Engineer: The target is a MarR family transcriptional regulator from Weeksellaceae, possibly just one domain of it. The site is a mostly helical surface bordered by strands and loops.

Target sequence: MKQHNINSGNCPLLNAMSALGNKWKPIIILVINTRTLRFGQIATRIHVISRKVLTDQLRELEEKGLILREEFKELPPRVEYSLTEKGLALLPILHMLEDWEKQYEIKKVLSEDESLSL

Starting minibinder sequence: SEEELEELMELLRKALAKSLKRIEEQIIALSKKLKRLKEEGAPEEEIERTARRLGDFKRPFKFISSITEEEIRNFNKMVLKAAEAAASGN

A model of the two together, with the target as the first chain:
Amino acid sequence: MKQHNINSGNCPLLNAMSALGNKWKPIIILVINTRTLRFGQIATRIHVISRKVLTDQLRELEEKGLILREEFKELPPRVEYSLTEKGLALLPILHMLEDWEKQYEIKKVLSEDESLSL
Amino acid sequence: SEEELEELMELLRKALAKSLKRIEEQIIALSKKLKRLKEEGAPEEEIERTARRLGDFKRPFKFISSITEEEIRNFNKMVLKAAEAAASGN
């Protein structure tokens, strides 16, 4: 049976990963994590990112359904960012990739010092 | 290789458990907050917002908890295949 390009057999993790186009989106997702953060709190944690780039990346992440932007009618108004269900589903993958890099570096150091990793 | 696959399997299992733990902590915290807000007679809007956020954590908790070992293995095989293709230098 031939199926056209319809939303069939999709894996939320794979679909979410395909939406990551540059280094900033994974970093922003990992920074937010299970927290609720305001723009300045995100910017502070990624201090090398410009405000313009962060603004654009947050907009793109919201458009892709990976983050939730909430505006509260307070004085002064407050805007908060958190991960959506789809964004939260990406966390295990991003953590695995982060740990894989760390494990590789630790394993490399141990091999260089004295013992084989046998 | 099979060695790399088994290493990724363990890493993904660990990452899944870590994410579940963090999400569970939020579920617990929000459940306690919701109970407190109701007992205090807080504004209905705040109660509703808190309940919605609790649901936002419960759904991915269920999803991640339901991921099978076969699904993990298939995903990791694909990750390794993509990494090997990138390393081939095209």
């Amino acid at each position: 049976m031939k199926q056209h390009n319809i939303n069939s057999g999709n894996c939320p993790l794979l679909n979410a990963m395909s939406a990551l186009g540059n280094k900033w989106k994974p970093i922003i997702i990992l920074v937010i994590n299970t927290r609720t953060l305001r723009f300045g709190q995100i910017a502070t944690r990624i201090h090398v990112i410009s405000r313009k780039v962060l603004t654009d990346q947050l907009r793109e992440l919201e458009e892709k359904g990976l983050i939730l932007r909430e505006e509260f009618k307070e004085l002064p108004p407050r805007v908060e960012y958190s991960l959506t269900e789809k964004g939260l589903a990406l966390l295990p993958i991003l953590h695995m990739l982060e740990d894989w890099e760390k494990q590789y570096e630790i394993k490399k150091v141990l091999s260089e010092d004295e013992s084989l990793s046998l | 290789s099979e060695e790399e696959l088994e290493e990724l399997m363990e890493l993904l299992r660990k990452a899944l458990a870590k994410s579940l733990k963090r999400i569970e902590e939020q579920i617990i915290a929000l459940s306690k907050k919701l109970k407190r807000l109701k007992e205090e007679g807080a504004p209905e809007e705040e109660i509703e917002r808190t309940a919605r956020r609790l649901g936002d954590f419960k759904r991915p908790f269920k999803f991640i908890s339901s991921i099978t070992e076969e699904e993990i293995r298939n995903f990791n095989k694909m990750v390794l295949k993509a990494a090997e293709a990138a390393a081939s230098g095209n």

Analyst: All the structures and binding effects we discuss are computed predictions, and none is measured. Each variant is made from, and compared with, the best design so far, the incumbent.

Engineer: What does R59N do in the binder's second helix?

Analyst: The modelled interaction gets weaker. A long, positive side chain becomes a short, neutral one, but neither design is placed reliably on the target, so contacts cannot explain the result.

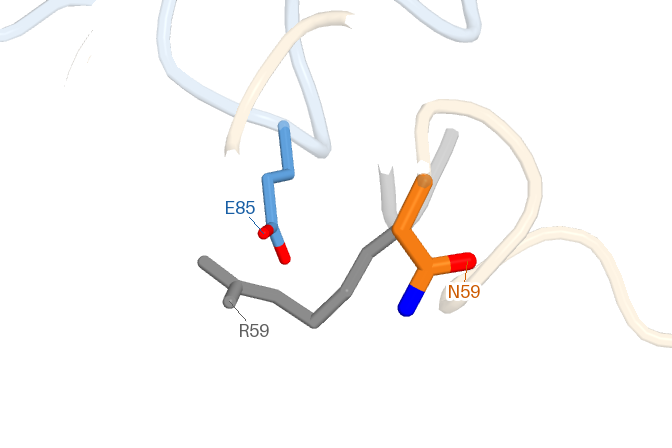
R59N near target E85, with the old side chain in gray, the new one in orange and the target in blue. Only one of the repeated predictions is pictured each time, with dashes for its possible hydrogen bonds; a bond that most other predictions lack is treated as absent in the text.

Engineer: And L8V, in the first helix?

Analyst: It also weakens the modelled interaction, so the start remains the incumbent. Valine is shorter and less suited to helices than leucine, which may matter, but there is still no dependable pose to interpret.

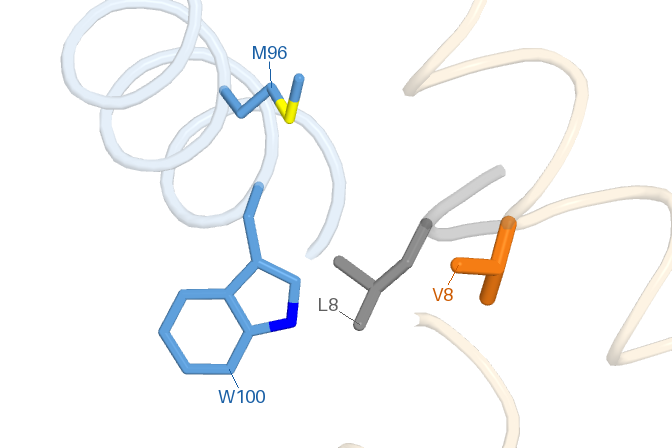
L8V beside target M96 and W100.

Engineer: What about L12F, one turn along?

Analyst: The modelled interaction gets far stronger, and this variant becomes the incumbent. The binder now has a well-defined pose, with F12 against target L13, I93 and M96. The larger aromatic side chain probably fills this hydrophobic patch more fully than leucine can.

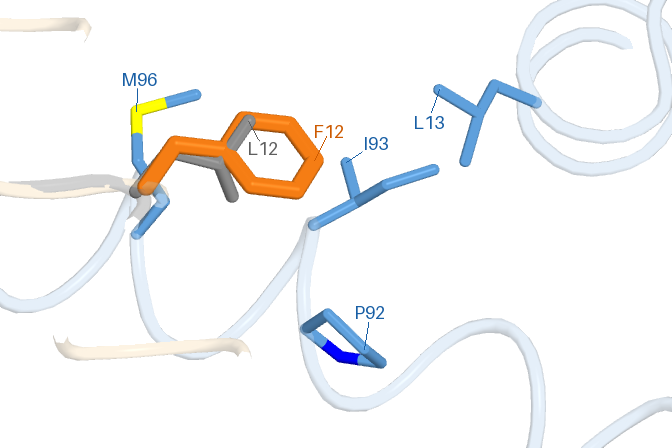
L12F with target L13, P92, I93 and M96.

Engineer: How does R53W fare in the second helix?

Analyst: Predicted binding is far weaker. Binder R53 hydrogen-bonds to the backbone of target L83, whereas with tryptophan the binder has no reliable placement at all. A bulky ring is probably a poor substitute for a flexible hydrogen-bond donor here.

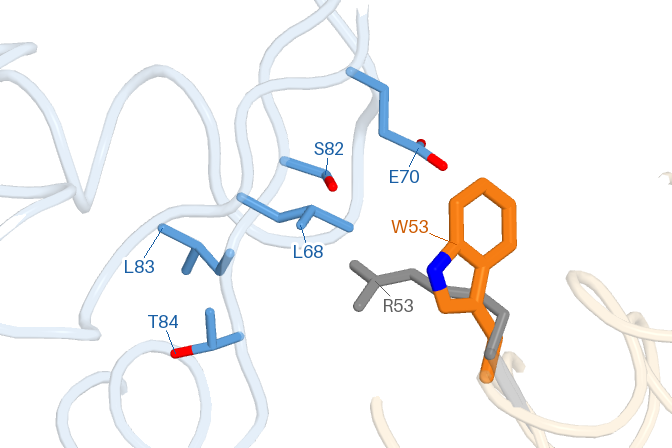
R53W, laid onto the earlier design's pose, with target L68, E70, S82, L83 and T84.

Engineer: What happens with the charge reversal R22E, in the first helix?

Analyst: It strengthens the modelled interaction and joins L12F in the incumbent. The arginine lies against target N33 and hydrogen-bonds to it, while glutamate hydrogen-bonds to both N33 and target H95. The added link to histidine may account for the gain.

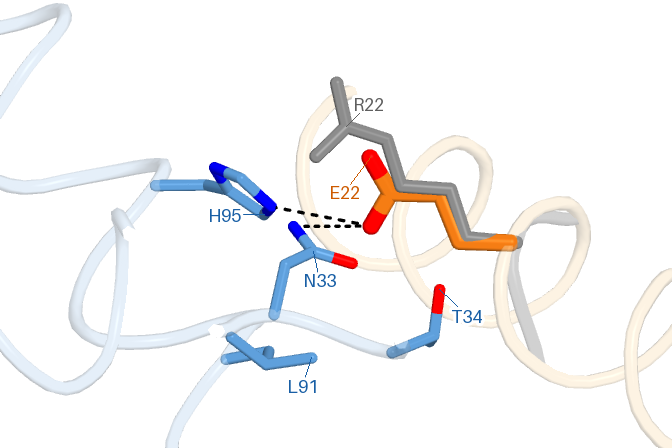
R22E among target N33, T34, L91 and H95.

Engineer: And N76A, in the third helix?

Analyst: The modelled interaction becomes far weaker. Binder N76 only grazes target M96, and alanine makes no lasting contact, so the local change explains little. Elsewhere, binder L11, I23 and L80 come away from target D99, L88 and W100, respectively. New contacts appear, including a salt bridge from binder R49 to target E80, which suggests a shift into a less favorable pose.

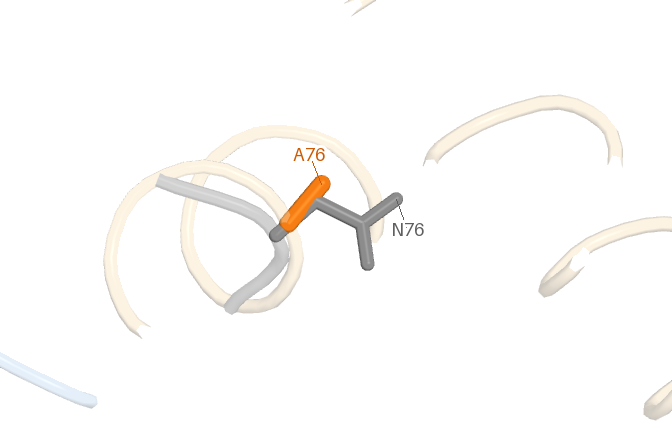
N76A, with the old binder laid onto the new pose and no target residue near enough to draw.

Engineer: What does D56R do in the second helix?

Analyst: Predicted binding is about the same, so D56 stays. The aspartate sits near target E85, a like charge. Arginine instead rests against target T84 and E85 and hydrogen-bonds to S82 and the L83 backbone. Meanwhile, binder R53 trades its bond to target S82 for one to T36, so these changes may offset one another.

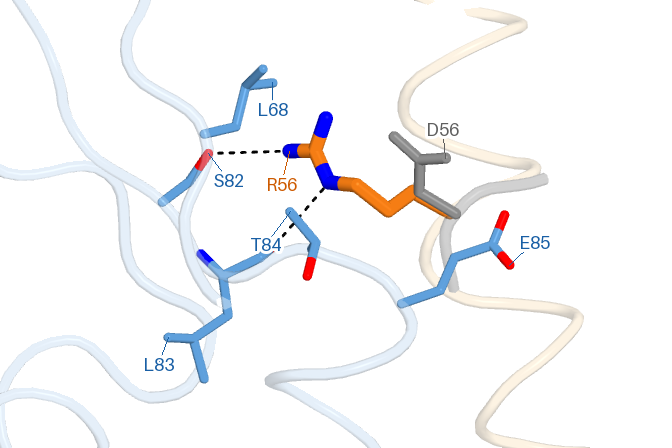
D56R with target L68, S82, L83, T84 and E85.

Engineer: How about S19T, in the first helix?

Analyst: The modelled interaction holds level, and the edit is not kept. Serine touches target P92, and threonine, with its extra methyl, also reaches L91. That may be balanced by binder I23 leaving target L88 and binder R53 losing its bond to target S82.

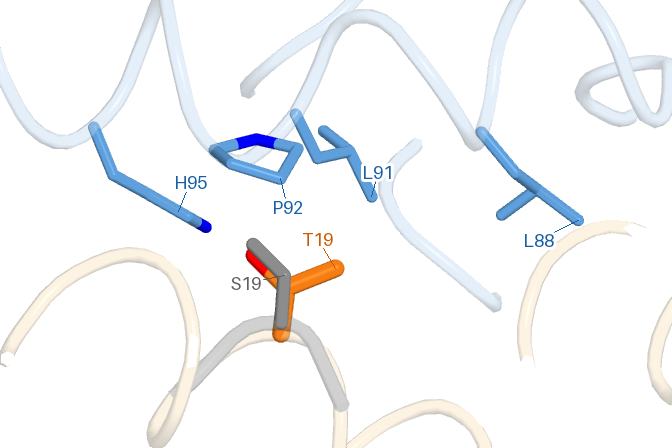
S19T beside target L88, L91, P92 and H95.

Engineer: And L11S, in the same helix?

Analyst: That makes the modelled interaction far weaker. Leucine lies across target D99, W100 and Q103, while serine offers only a hydrogen bond to D99. Binder F12 also loses target I93, and binder L80 loses target W100. The polar bond apparently cannot replace leucine's nonpolar bulk.

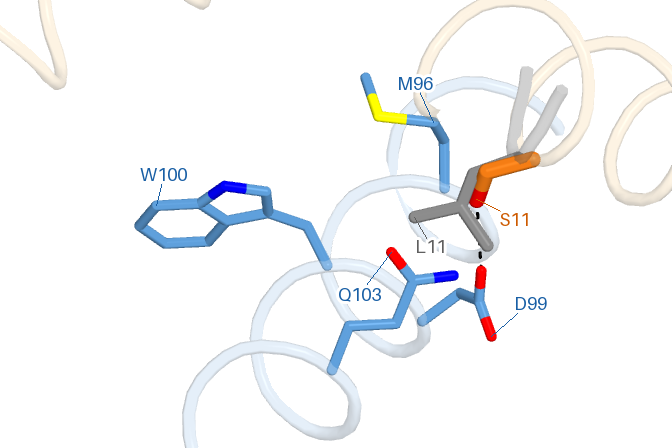
L11S with target M96, D99, W100 and Q103.

Engineer: What comes of E71D, in the third helix?

Analyst: There is little change in predicted binding, and the incumbent stands. Glutamate only brushes target L13, and the shorter aspartate has no steady partner, so this position seems to contribute little. Elsewhere, binder R53 loses its bond to target S82, while binder D56 is no longer close to the like-charged target E85.

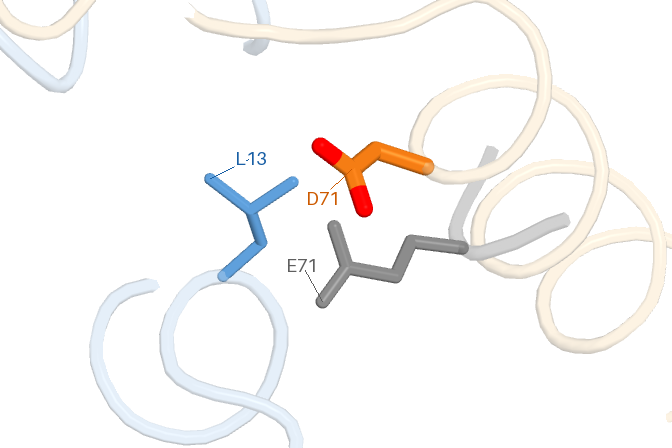
E71D near target L13.

Engineer: What about P60A, in the second helix?

Analyst: The modelled interaction gets stronger, and the edit is carried forward with L12F/R22E. Proline touches target E85 and L88, and alanine only L88, so added contacts are not the explanation. Proline lacks the backbone amide hydrogen that helices use for bonding, and replacing it plausibly steadies this helix.

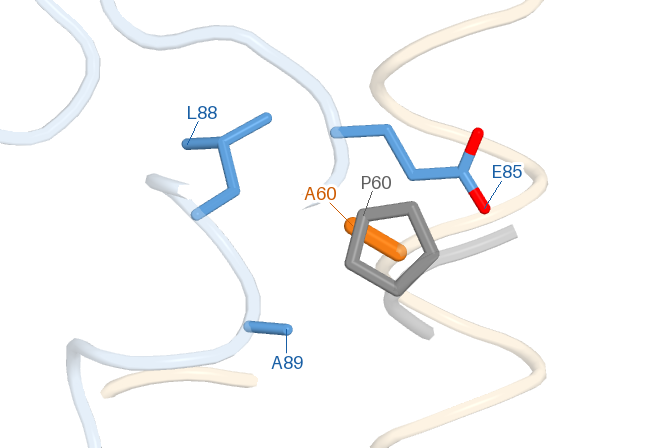
P60A with target E85, L88 and A89.

Engineer: Back at binder position 19, how does S19F fare?

Analyst: It gives a weaker modelled interaction. Phenylalanine extends serine's contact with target P92 to L88 and L91, but binder A15 and K18 both lose target H95, even as some contacts form elsewhere. Since threonine is tolerated, the ring may simply be large enough to displace its helix.

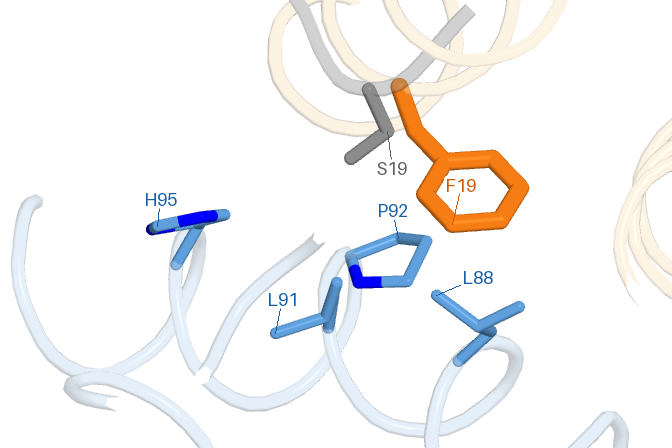
S19F beside target L88, L91, P92 and H95.

Engineer: And F75A, in the third helix?

Analyst: The modelled interaction weakens sharply. Phenylalanine nestles against target L13, M17 and I93, and alanine holds none of them. Binder L8, V79 and L80 all lose target W100 too, suggesting that the ring helps seat the wider hydrophobic interface.

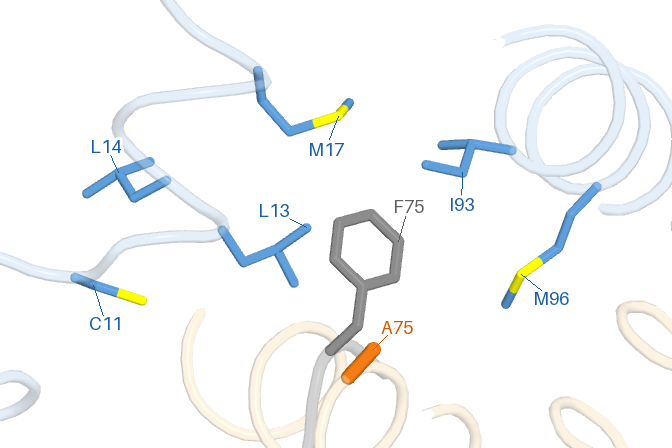
F75A with target C11, L13, L14, M17, I93 and M96.

Engineer: What does D56R do now that the incumbent carries P60A?

Analyst: Again predicted binding is essentially unchanged, and D56 remains. Arginine removes the like-charge pairing with target E85, but this time touches only T84. Binder R53 gives up the target L83 backbone for bonds to T36 and the T34 backbone. Repulsion at this spot does not appear to be limiting.

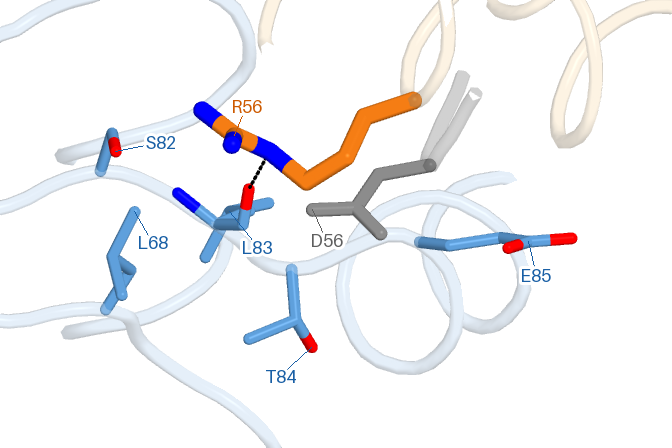
D56R alongside target L68, S82, L83, T84 and E85.

Engineer: How about E7K, in the first helix?

Analyst: The modelled interaction stays about as strong, so the incumbent is retained. Glutamate forms a salt bridge with target K107, and lysine puts a like charge there instead. Binder R53 also switches from the target L83 backbone to T36. The bridge seems to be worth little, perhaps because water screens these flexible side chains.

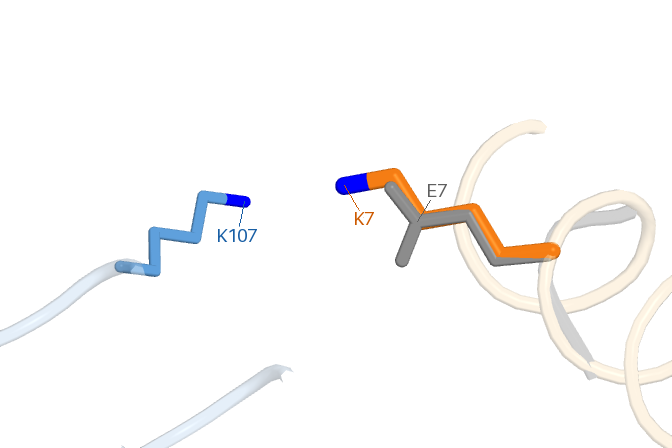
E7K near target K107.

Engineer: And its neighbor, L8A?

Analyst: A far weaker modelled interaction results. Leucine rests on target W100, whereas alanine merely skims M96, and binder L80 loses W100 as well. Given that valine also fares worse in the starting design, leucine's reach probably matters here.

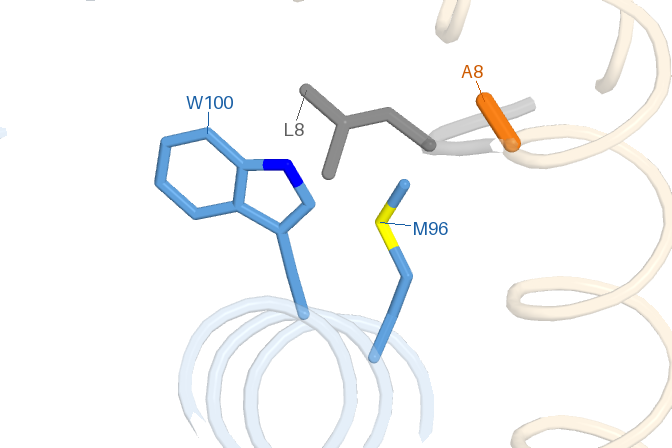
L8A beside target M96 and W100.

Engineer: Which design comes out best overall?

Analyst: The L12F/R22E/P60A variant, which has a confidently predicted interface and a far stronger modelled interaction than the start.

Its sequence: SEEELEELMELFRKALAKSLKEIEEQIIALSKKLKRLKEEGAPEEEIERTARRLGDFKRAFKFISSITEEEIRNFNKMVLKAAEAAASGN

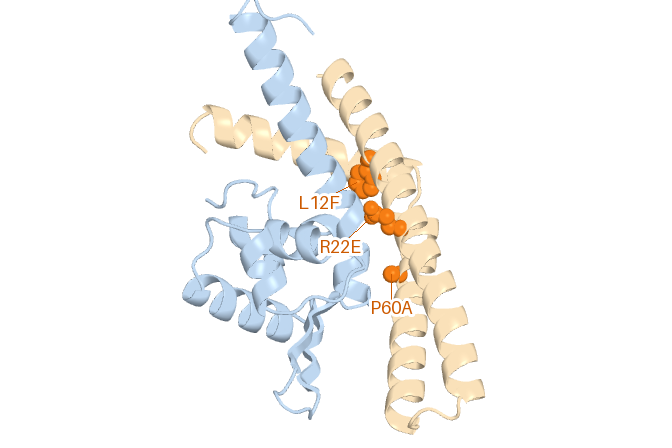
The whole final complex, with the target in pale blue, the binder in pale orange and the side chains of L12F/R22E/P60A as orange spheres.

Engineer: So what does this target want from a binder?

Analyst: Above all, the predictions favor large hydrophobic side chains against its helices. Binder F12 and F75 cover the patch formed by target L13, M17, I93 and M96, while binder L8 and L11 meet target W100, joined by binder V79 and L80.

Around that core, they favor a small side chain at binder position 19, facing target P92, and helix-friendly alanine at 60, facing target L88. Arginine is preferred at binder 53, which bonds to the target L83 backbone, and at 59, which forms a salt bridge with target E85 in the final model. Glutamate at binder 22 and asparagine at 76 are also favored, though neither is among that model's clear contacts.

Reversing the charge at binder 7 or 56 makes little predicted difference. What the predictions disfavor is shrinking the hydrophobic side chains at binder 8, 11 or 75, putting bulky rings at 19 or 53, and leaving proline within the second helix.